Researcher: The target is HpaR, the homoprotocatechuate degradation operon regulator from Pseudomonadota.

Target sequence: MKPPDRRPASGTPGGAPSAAPDGHVALRDFSRSLPMLLLRSHQAVMAEFRPILREHGITEQQWRVLRALTTSPALRISRLGALTLISGPSLTRILKTLEERGLVDRHAEPEDQRAARISITAAGRRLIDTVAPFSEARYRSIARRVGERDLARLYRLLETLPEQMRRPRRQGTEES

Starting minibinder: DEEDQKRFMKRLRKLVAKYAGDKKYAKLLKGLRKMLRETKNPGQRELLEFLIAYFEKEKAEYDAAQAQ

Co-folded model of the target and the binder:
């Protein structure tokens, strides 16, 4: 049973769904739903990076893995999956490819391959150093197209959203 | 037009790959400035100017660290 009145926060466009006249549950406009807006926005932003990544012989997911590995000397595969938001099977394939290319090293754990730790190699760091300046140029292009003020607002909202979704429902707690 | 852009990007990527990983910023900047002098396309010039500024900053940070 749905709550009788679950309205969005004040100032939210579109409003909550309501029942249709013929008894079917009315739904939000599919293309304007929050999940679809986020997905389409991600796709649009990533279109700026794919050509540069392709010209350097790496995919978006491979790049994410390499970038995540620069944040610590070595990461367990499970931690890497959590940081990159890449599924276990996909991550396994990506790591195999990166290892074959000499861009990462795998440090075995005796009893559990999932416990293996991954580190970036010197060759992997050199690839990052080669790609990063071009990646930064794309970030500048995005800022110019969106506008610095609007982009700053977008960053704030996107950083806040996951935090708000992790908090208990409003009726239980009022936290930052 | 497309072929010119592909050729420009290939040349640029090779230049960056040759020197950036080894922190040979002076040689990298010399090459980037040469490309800028030879390049007329406004978008290509804008990218080169961005990269020059990027690597000038990297060089300054590297040089400061060496002075320690």
């Amino acid at each position: 049973m749905k709550p009788p009145d679950r309205r969005p926060a004040s100032g939210t466009p579109g409003g909550a769904p309501s029942a249709a006249p013929d008894g079917h549950v009315a739904l939000r406009d599919f293309s304007r739903s929050l999940p679809m807006l986020l997905l389409r926005s991600h796709q649009a932003v990533m279109a700026e990076f794919r050509p540069i990544l392709r010209e350097h012989g790496i995919t978006e997911q491979q790049w994410r893995v390499l970038r995540a590995l620069t944040t610590s000397p070595a990461l367990r595969i499970s931690r890497l999956g959590a940081l990159t938001l890449i599924s276990g099977p996909s991550l396994t394939r990506i790591l195999k490819t990166l290892e074959e290319r000499g861009l990462v090293d795998r440090h075995a754990e005796p009893e559990d391959q999932r416990a293996a730790r991954i580190s970036i190699t010197a060759a992997g760091r050199r690839l990052i150093d080669t790609v990063a300046p071009f990646s930064e140029a794309r970030y500048r292009s995005i800022a110019r197209r969106v506008g610095e003020r609007d982009l700053a607002r977008l960053y704030r909202l996107l950083e806040t959203l996951p935090e708000q979704m992790r908090r208990p429902r409003r009726q239980g707690t009022e936290e930052s | 037009d497309e072929e010119d852009q592909k050729r420009f990007m290939k040349r640029l990527r090779k230049l960056v790959a040759k020197y950036a990983g080894d922190k040979k910023y002076a040689k990298l900047l010399k090459g980037l400035r040469k490309m800028l002098r030879e390049t007329k396309n406004p978008g290509q010039r804008e990218l080169l100017e961005f990269l020059i500024a990027y690597f000038e900053k990297e060089k300054a940070e590297y040089d400061a660290a060496q002075a320690q």

Modeller: All structures and binding effects here are computed rather than measured, so they may be mistaken.

Researcher: The first candidate is A17H+Y54N. The binder's Ala17, in helix 1, grazes the target's Thr130, and Tyr54, in helix 3, rests on the target's Pro133 and Glu136. What happens?

Modeller: It scores far below the starting design, with no reliable binding pose. Losing the ring against Pro133 may be responsible, but the histidine could also contribute.

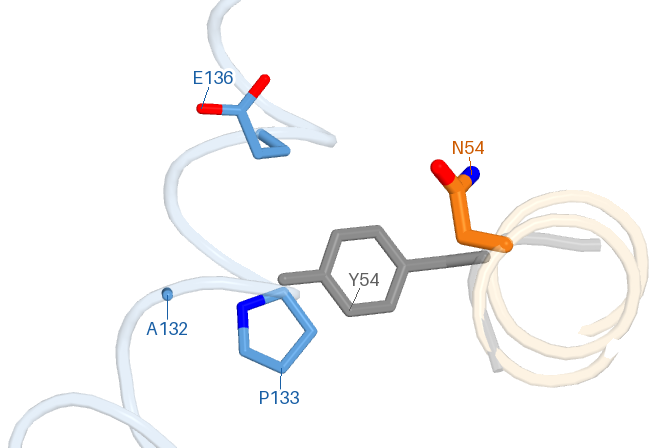
Y54N laid onto the earlier pose, with the old side chain gray, the new one orange, and target Ala132, Pro133 and Glu136 blue. Throughout, dashed lines are the polar contacts of just the one model drawn; the text goes by what most predictions agree on, which may be fewer bonds.

Researcher: What about E46D? The binder's Glu46, in helix 3, forms salt bridges with the target's Arg140 and Arg144.

Modeller: That scores above the start and becomes the running best. Asp46 keeps the same bridges, so the contacts alone don't explain the gain. Perhaps the shorter side chain gives up less freedom when it pairs.

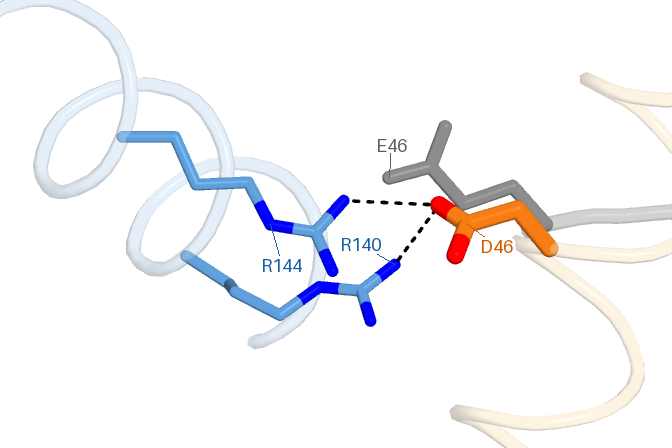
E46D with target Arg140 and Arg144.

Researcher: With Asp46 carried forward, how does A20E do? Ala20, in a binder loop, just brushes the target's Asp129.

Modeller: It scores far below the running best. Glu20 now lies against Asp129, and the binder's Val16 loses contact with the target's Thr130. Repulsion between the neighbouring acids is a likely cause.

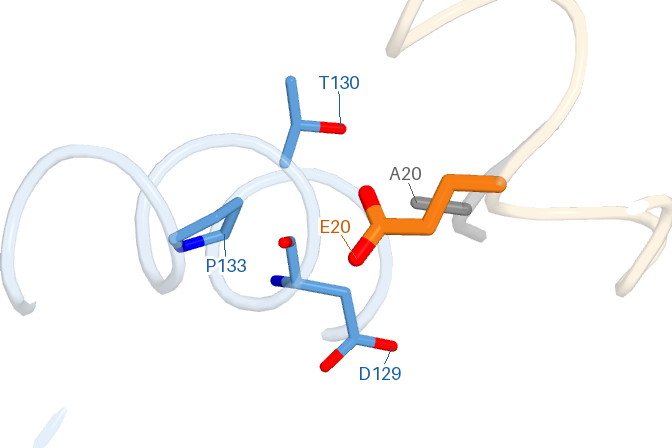
A20E with target Asp129, Thr130 and Pro133.

Researcher: And M9Y+F50V? Met9, in binder helix 1, touches the target's Phe134. Phe50, in binder helix 3, lies across the target's Glu136, Ala137 and Arg140.

Modeller: The pair scores far below the running best, and no dependable complex emerges. Valine may cover too little surface, or tyrosine may crowd Phe134; this candidate cannot separate them.

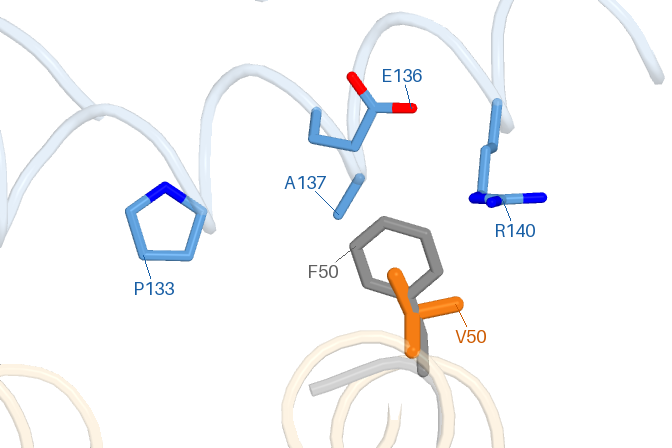
F50V with target Pro133, Glu136, Ala137 and Arg140.

Researcher: F50R replaces that same ring, against the target's Glu136, Ala137 and Arg140, with arginine. How does it fare?

Modeller: Far below the running best, with its placement uncertain. Although arginine could in principle pair with Glu136, it probably suits the nonpolar Ala137 poorly and brings positive charge near Arg140.

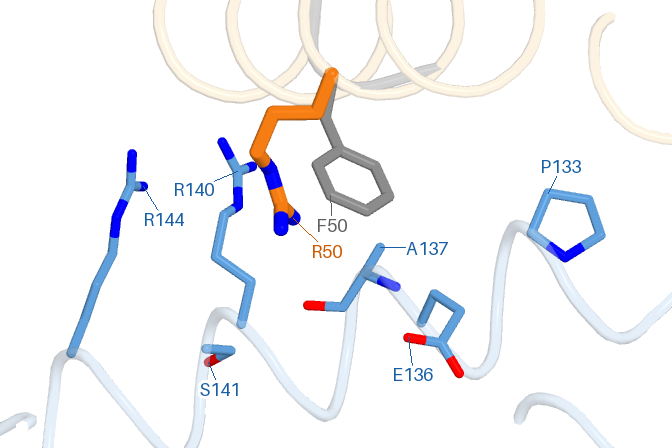
F50R laid onto the earlier pose, with target Pro133, Glu136, Ala137, Arg140, Ser141 and Arg144.

Researcher: D46N+F50E alters both the binder's acid that pairs with target Arg140 and Arg144 and its ring over target Ala137. What is the result?

Modeller: This scores far below the running best and has no trustworthy pose. Asparagine removes the charge needed for salt bridges, while glutamate replaces a broad nonpolar face. Either could hurt.

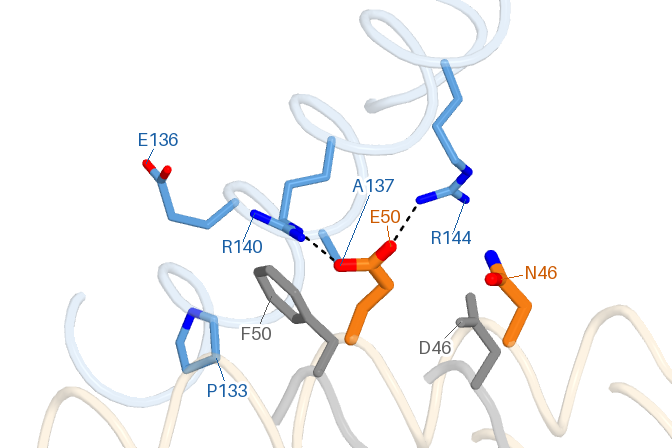
D46N+F50E with target Pro133, Glu136, Ala137, Arg140 and Arg144.

Researcher: In binder helix 1, Leu12 sits against the target's Phe134. What does L12Y do?

Modeller: It lands far below the running best. Tyr12 touches Phe134 and the target's Thr130, hydrogen-bonding to the latter's backbone, but the binder shifts. Its Arg13, Val16 and Leu47 gain contact with target Thr130, Asp129 and Phe134, respectively. Meanwhile, Arg13 stops packing against target Glu55 and Phe134, and Val16 leaves Phe134. The bulkier ring seems to disturb more than its new contacts repay.

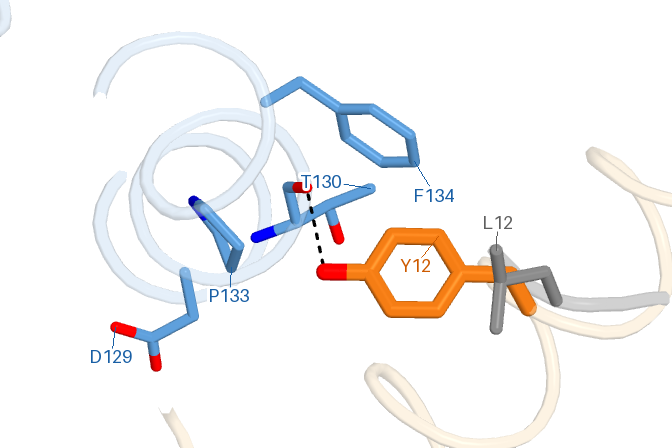
L12Y, with the old binder laid onto the new pose, beside target Asp129, Thr130, Pro133 and Phe134.

Researcher: How about V16S? Val16, on the same binder helix, nestles against the target's Thr130 and Phe134.

Modeller: The candidate scores far below the running best and cannot be placed with confidence. Serine is probably too small and polar to reproduce valine's fit.

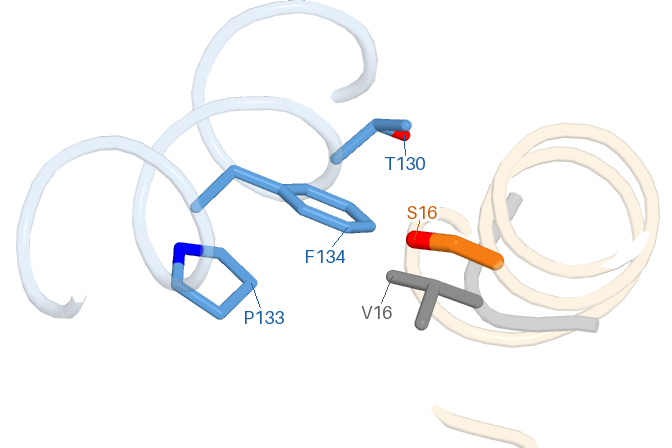
V16S with target Thr130, Pro133 and Phe134.

Researcher: What does F50V do alone, replacing the binder's ring over target Glu136, Ala137 and Arg140?

Modeller: It scores far below the running best, without a reliable pose. So this change is damaging even without M9Y. Being hydrophobic is apparently insufficient here; the side chain likely needs reach and breadth too.

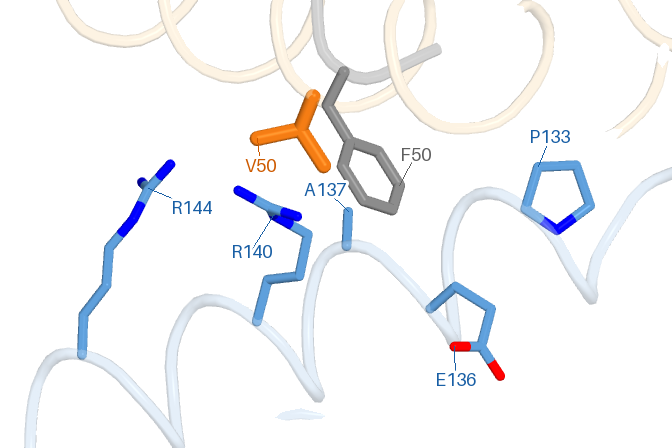
F50V with target Pro133, Glu136, Ala137, Arg140 and Arg144.

Researcher: Leu51, in binder helix 3, contacts the target's Pro133 and Phe134. Where does L51M come out?

Modeller: Above the running best, so Met51 is carried forward with Asp46. It touches the same target residues. Its flexible, unbranched chain may settle against them more comfortably, though the contacts don't establish that.

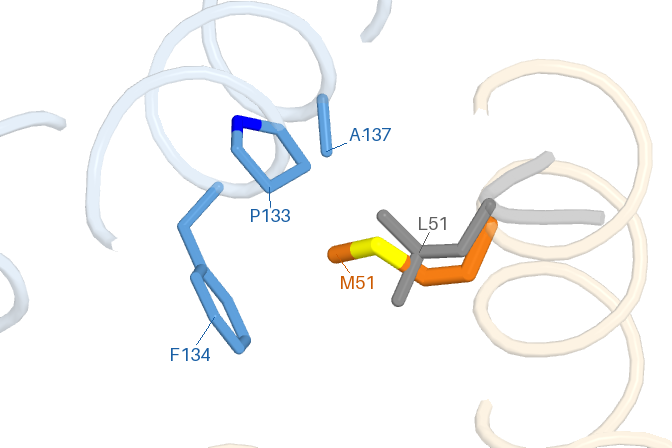
L51M with target Pro133, Phe134 and Ala137.

Researcher: And F50W+Y54F? The binder's Phe50 covers target Glu136, Ala137 and Arg140, while its Tyr54 meets target Pro133 and Glu136.

Modeller: Together they score below the running best. Both new rings keep their partners, which leaves the drop unexplained. Tryptophan's bulk or the missing tyrosine hydroxyl might matter.

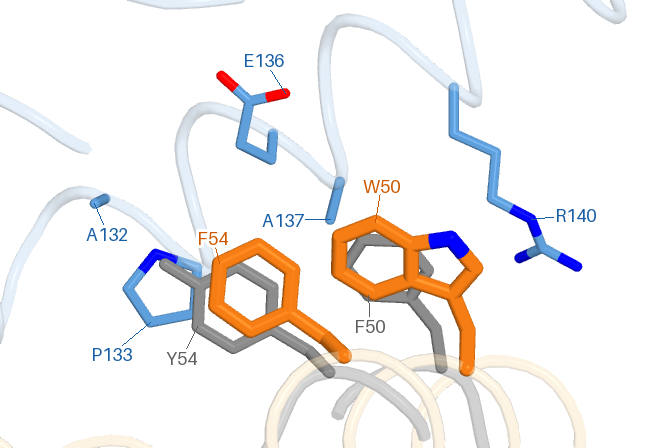
F50W+Y54F with target Ala132, Pro133, Glu136, Ala137 and Arg140.

Researcher: L12P+F50T changes the binder's leucine on target Phe134 and its ring over target Ala137. How does that compare?

Modeller: It scores far below the running best, and no convincing pose is predicted. Proline may disrupt helix 1, and threonine likely lacks reach, as valine seems to. Their separate effects are unknown.

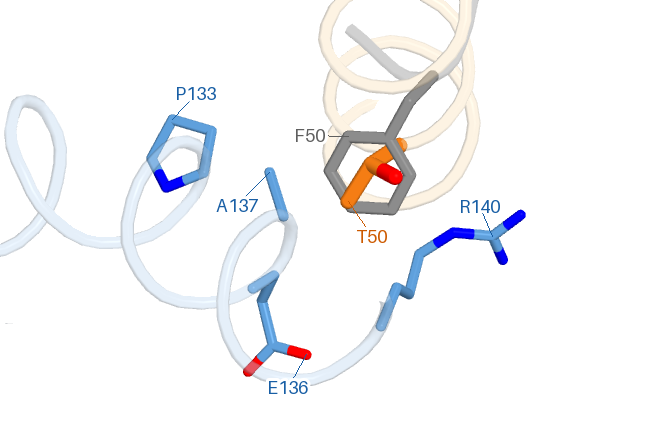
F50T with target Pro133, Glu136, Ala137 and Arg140.

Researcher: What about V16M, at the binder's valine that touches target Thr130 and Phe134?

Modeller: That falls far below the running best. Met16 keeps Phe134 but loses Thr130. Taken with serine, this suggests the position needs valine's compact, branched shape as well as its nonpolar character.

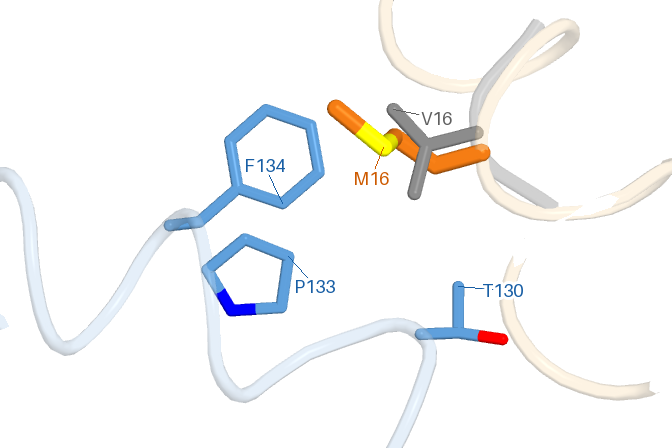
V16M with target Thr130, Pro133 and Phe134.

Researcher: Ala53, in binder helix 3, has no consistent contact with the target. What comes of A53G?

Modeller: It scores about level with the running best and is not kept. Gly53 makes no lasting contact either, which probably explains the tolerance, despite glycine's tendency to loosen helices.

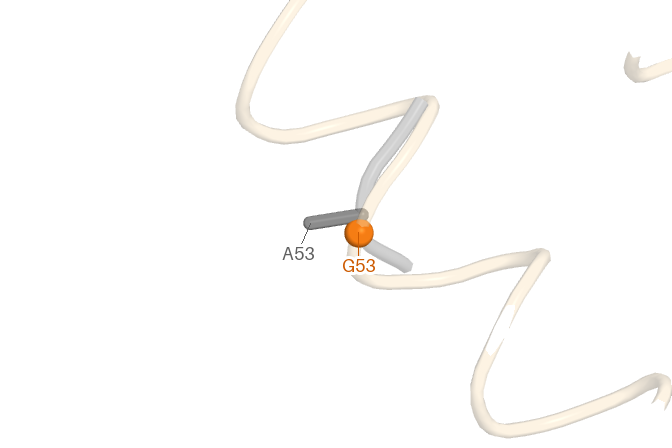
A53G, with no target residue near enough to draw.

Researcher: How does R13A+D22N do? Arg13, in binder helix 1, lies against target Glu55, His56 and Phe134 and forms a salt bridge with Glu55. Asp22, in a binder loop, skims the target's Arg126.

Modeller: The pair scores below the running best. Ala13 hardly reaches those partners and loses the bridge, while Asn22 still only skims Arg126. The missing arginine is the likelier cause, but neither change is tried alone.

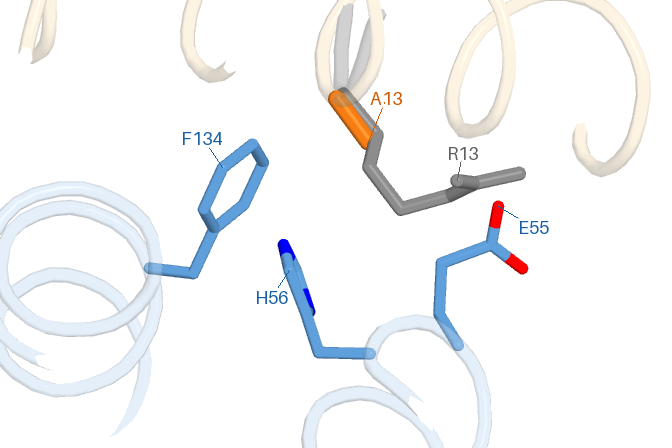
R13A with target Glu55, His56 and Phe134.

Researcher: And D46Q+F50E? The binder's Asp46 bridges to target Arg140 and Arg144, and its Phe50 spans target Glu136, Ala137 and Arg140.

Modeller: This one scores far below the running best, with no dependable pose. Glutamine, like asparagine, is uncharged, and Glu50 may be repelled by Glu136. Since both amides come with F50E, the cost of neutralising position 46 remains unknown.

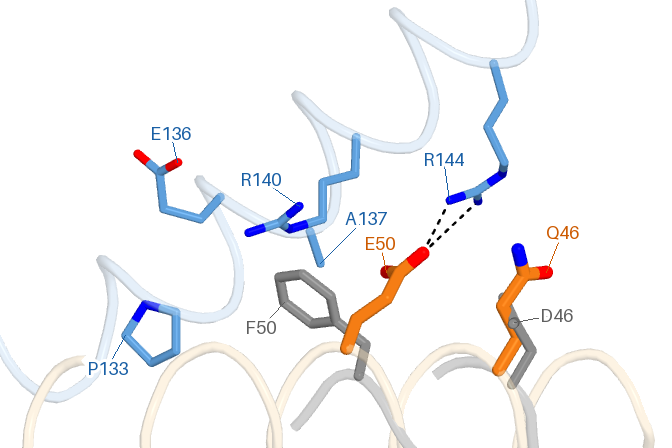
D46Q+F50E with target Pro133, Glu136, Ala137, Arg140 and Arg144.

Researcher: K27P+E58K changes Lys27 in binder helix 2 and Glu58 in binder helix 3, neither in regular contact with the target. What happens?

Modeller: It scores above the running best, and both changes are kept. Neither new residue holds a target contact, so the contacts offer no explanation. An effect on the binder's shape or charge distribution is possible, but neither change can be credited alone.

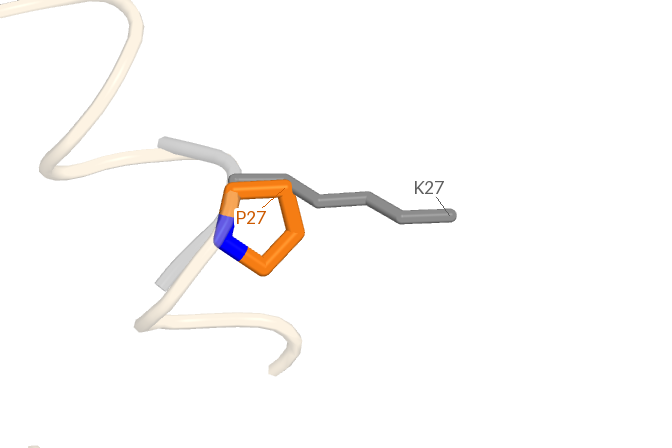
K27P, with no target residue near enough to draw.

Researcher: Gly21, in a binder loop, lightly touches the target's Arg126, Asp129 and Thr130. How does G21E fare?

Modeller: It scores far below the running best, even though Glu21 rests against Arg126 and forms a salt bridge with it. That gain doesn't explain the drop. The loop may need glycine's backbone freedom, or the new acid may sit too near Asp129.

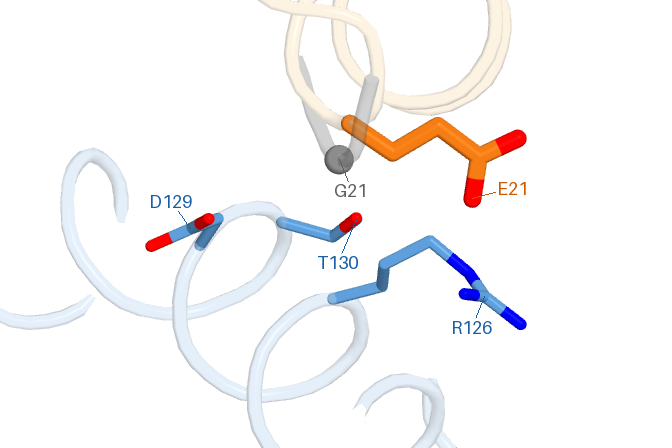
G21E with target Arg126, Asp129 and Thr130.

Researcher: Which design is best overall?

Modeller: The one carrying K27P+E46D+L51M+E58K. It scores far above the start, and its interface is predicted with confidence.

Final sequence: DEEDQKRFMKRLRKLVAKYAGDKKYAPLLKGLRKMLRETKNPGQRDLLEFMIAYFEKKKAEYDAAQAQ

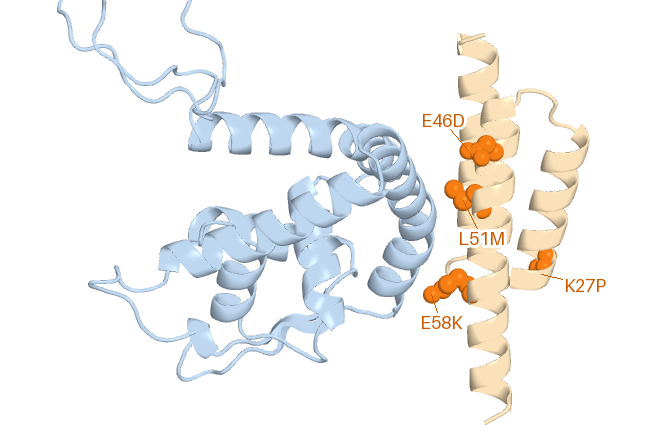
The final complex, with the target pale blue, the binder pale orange and side chains that differ from the start as orange spheres.

Researcher: What does this target want from a binder?

Modeller: The predictions favor close nonpolar packing around the target's Pro133 and Phe134, supplied by the binder's Met9, Leu12, Val16, Met51, Tyr54 and Phe55. Shape appears to matter: methionine helps at 51, but compact valine is preferred at 16, and leucine outdoes tyrosine at 12. Binder position 50 favors phenylalanine across target Glu136, Ala137 and Arg140.

Around that patch, they favor complementary charges. The binder's Asp46 pairs with target Arg140 and Arg144, and its Arg13 with target Glu55. In the final model, its Lys23 also pairs with target Asp129, though no candidate probes that residue.

They argue against small or charged replacements for the binder's Phe50, extra bulk at 12, polar or longer side chains at 16, and glutamate at loop positions 20 and 21. A new hydrogen bond or salt bridge does not by itself improve predicted binding; conservative changes that keep the existing contacts are the more promising route.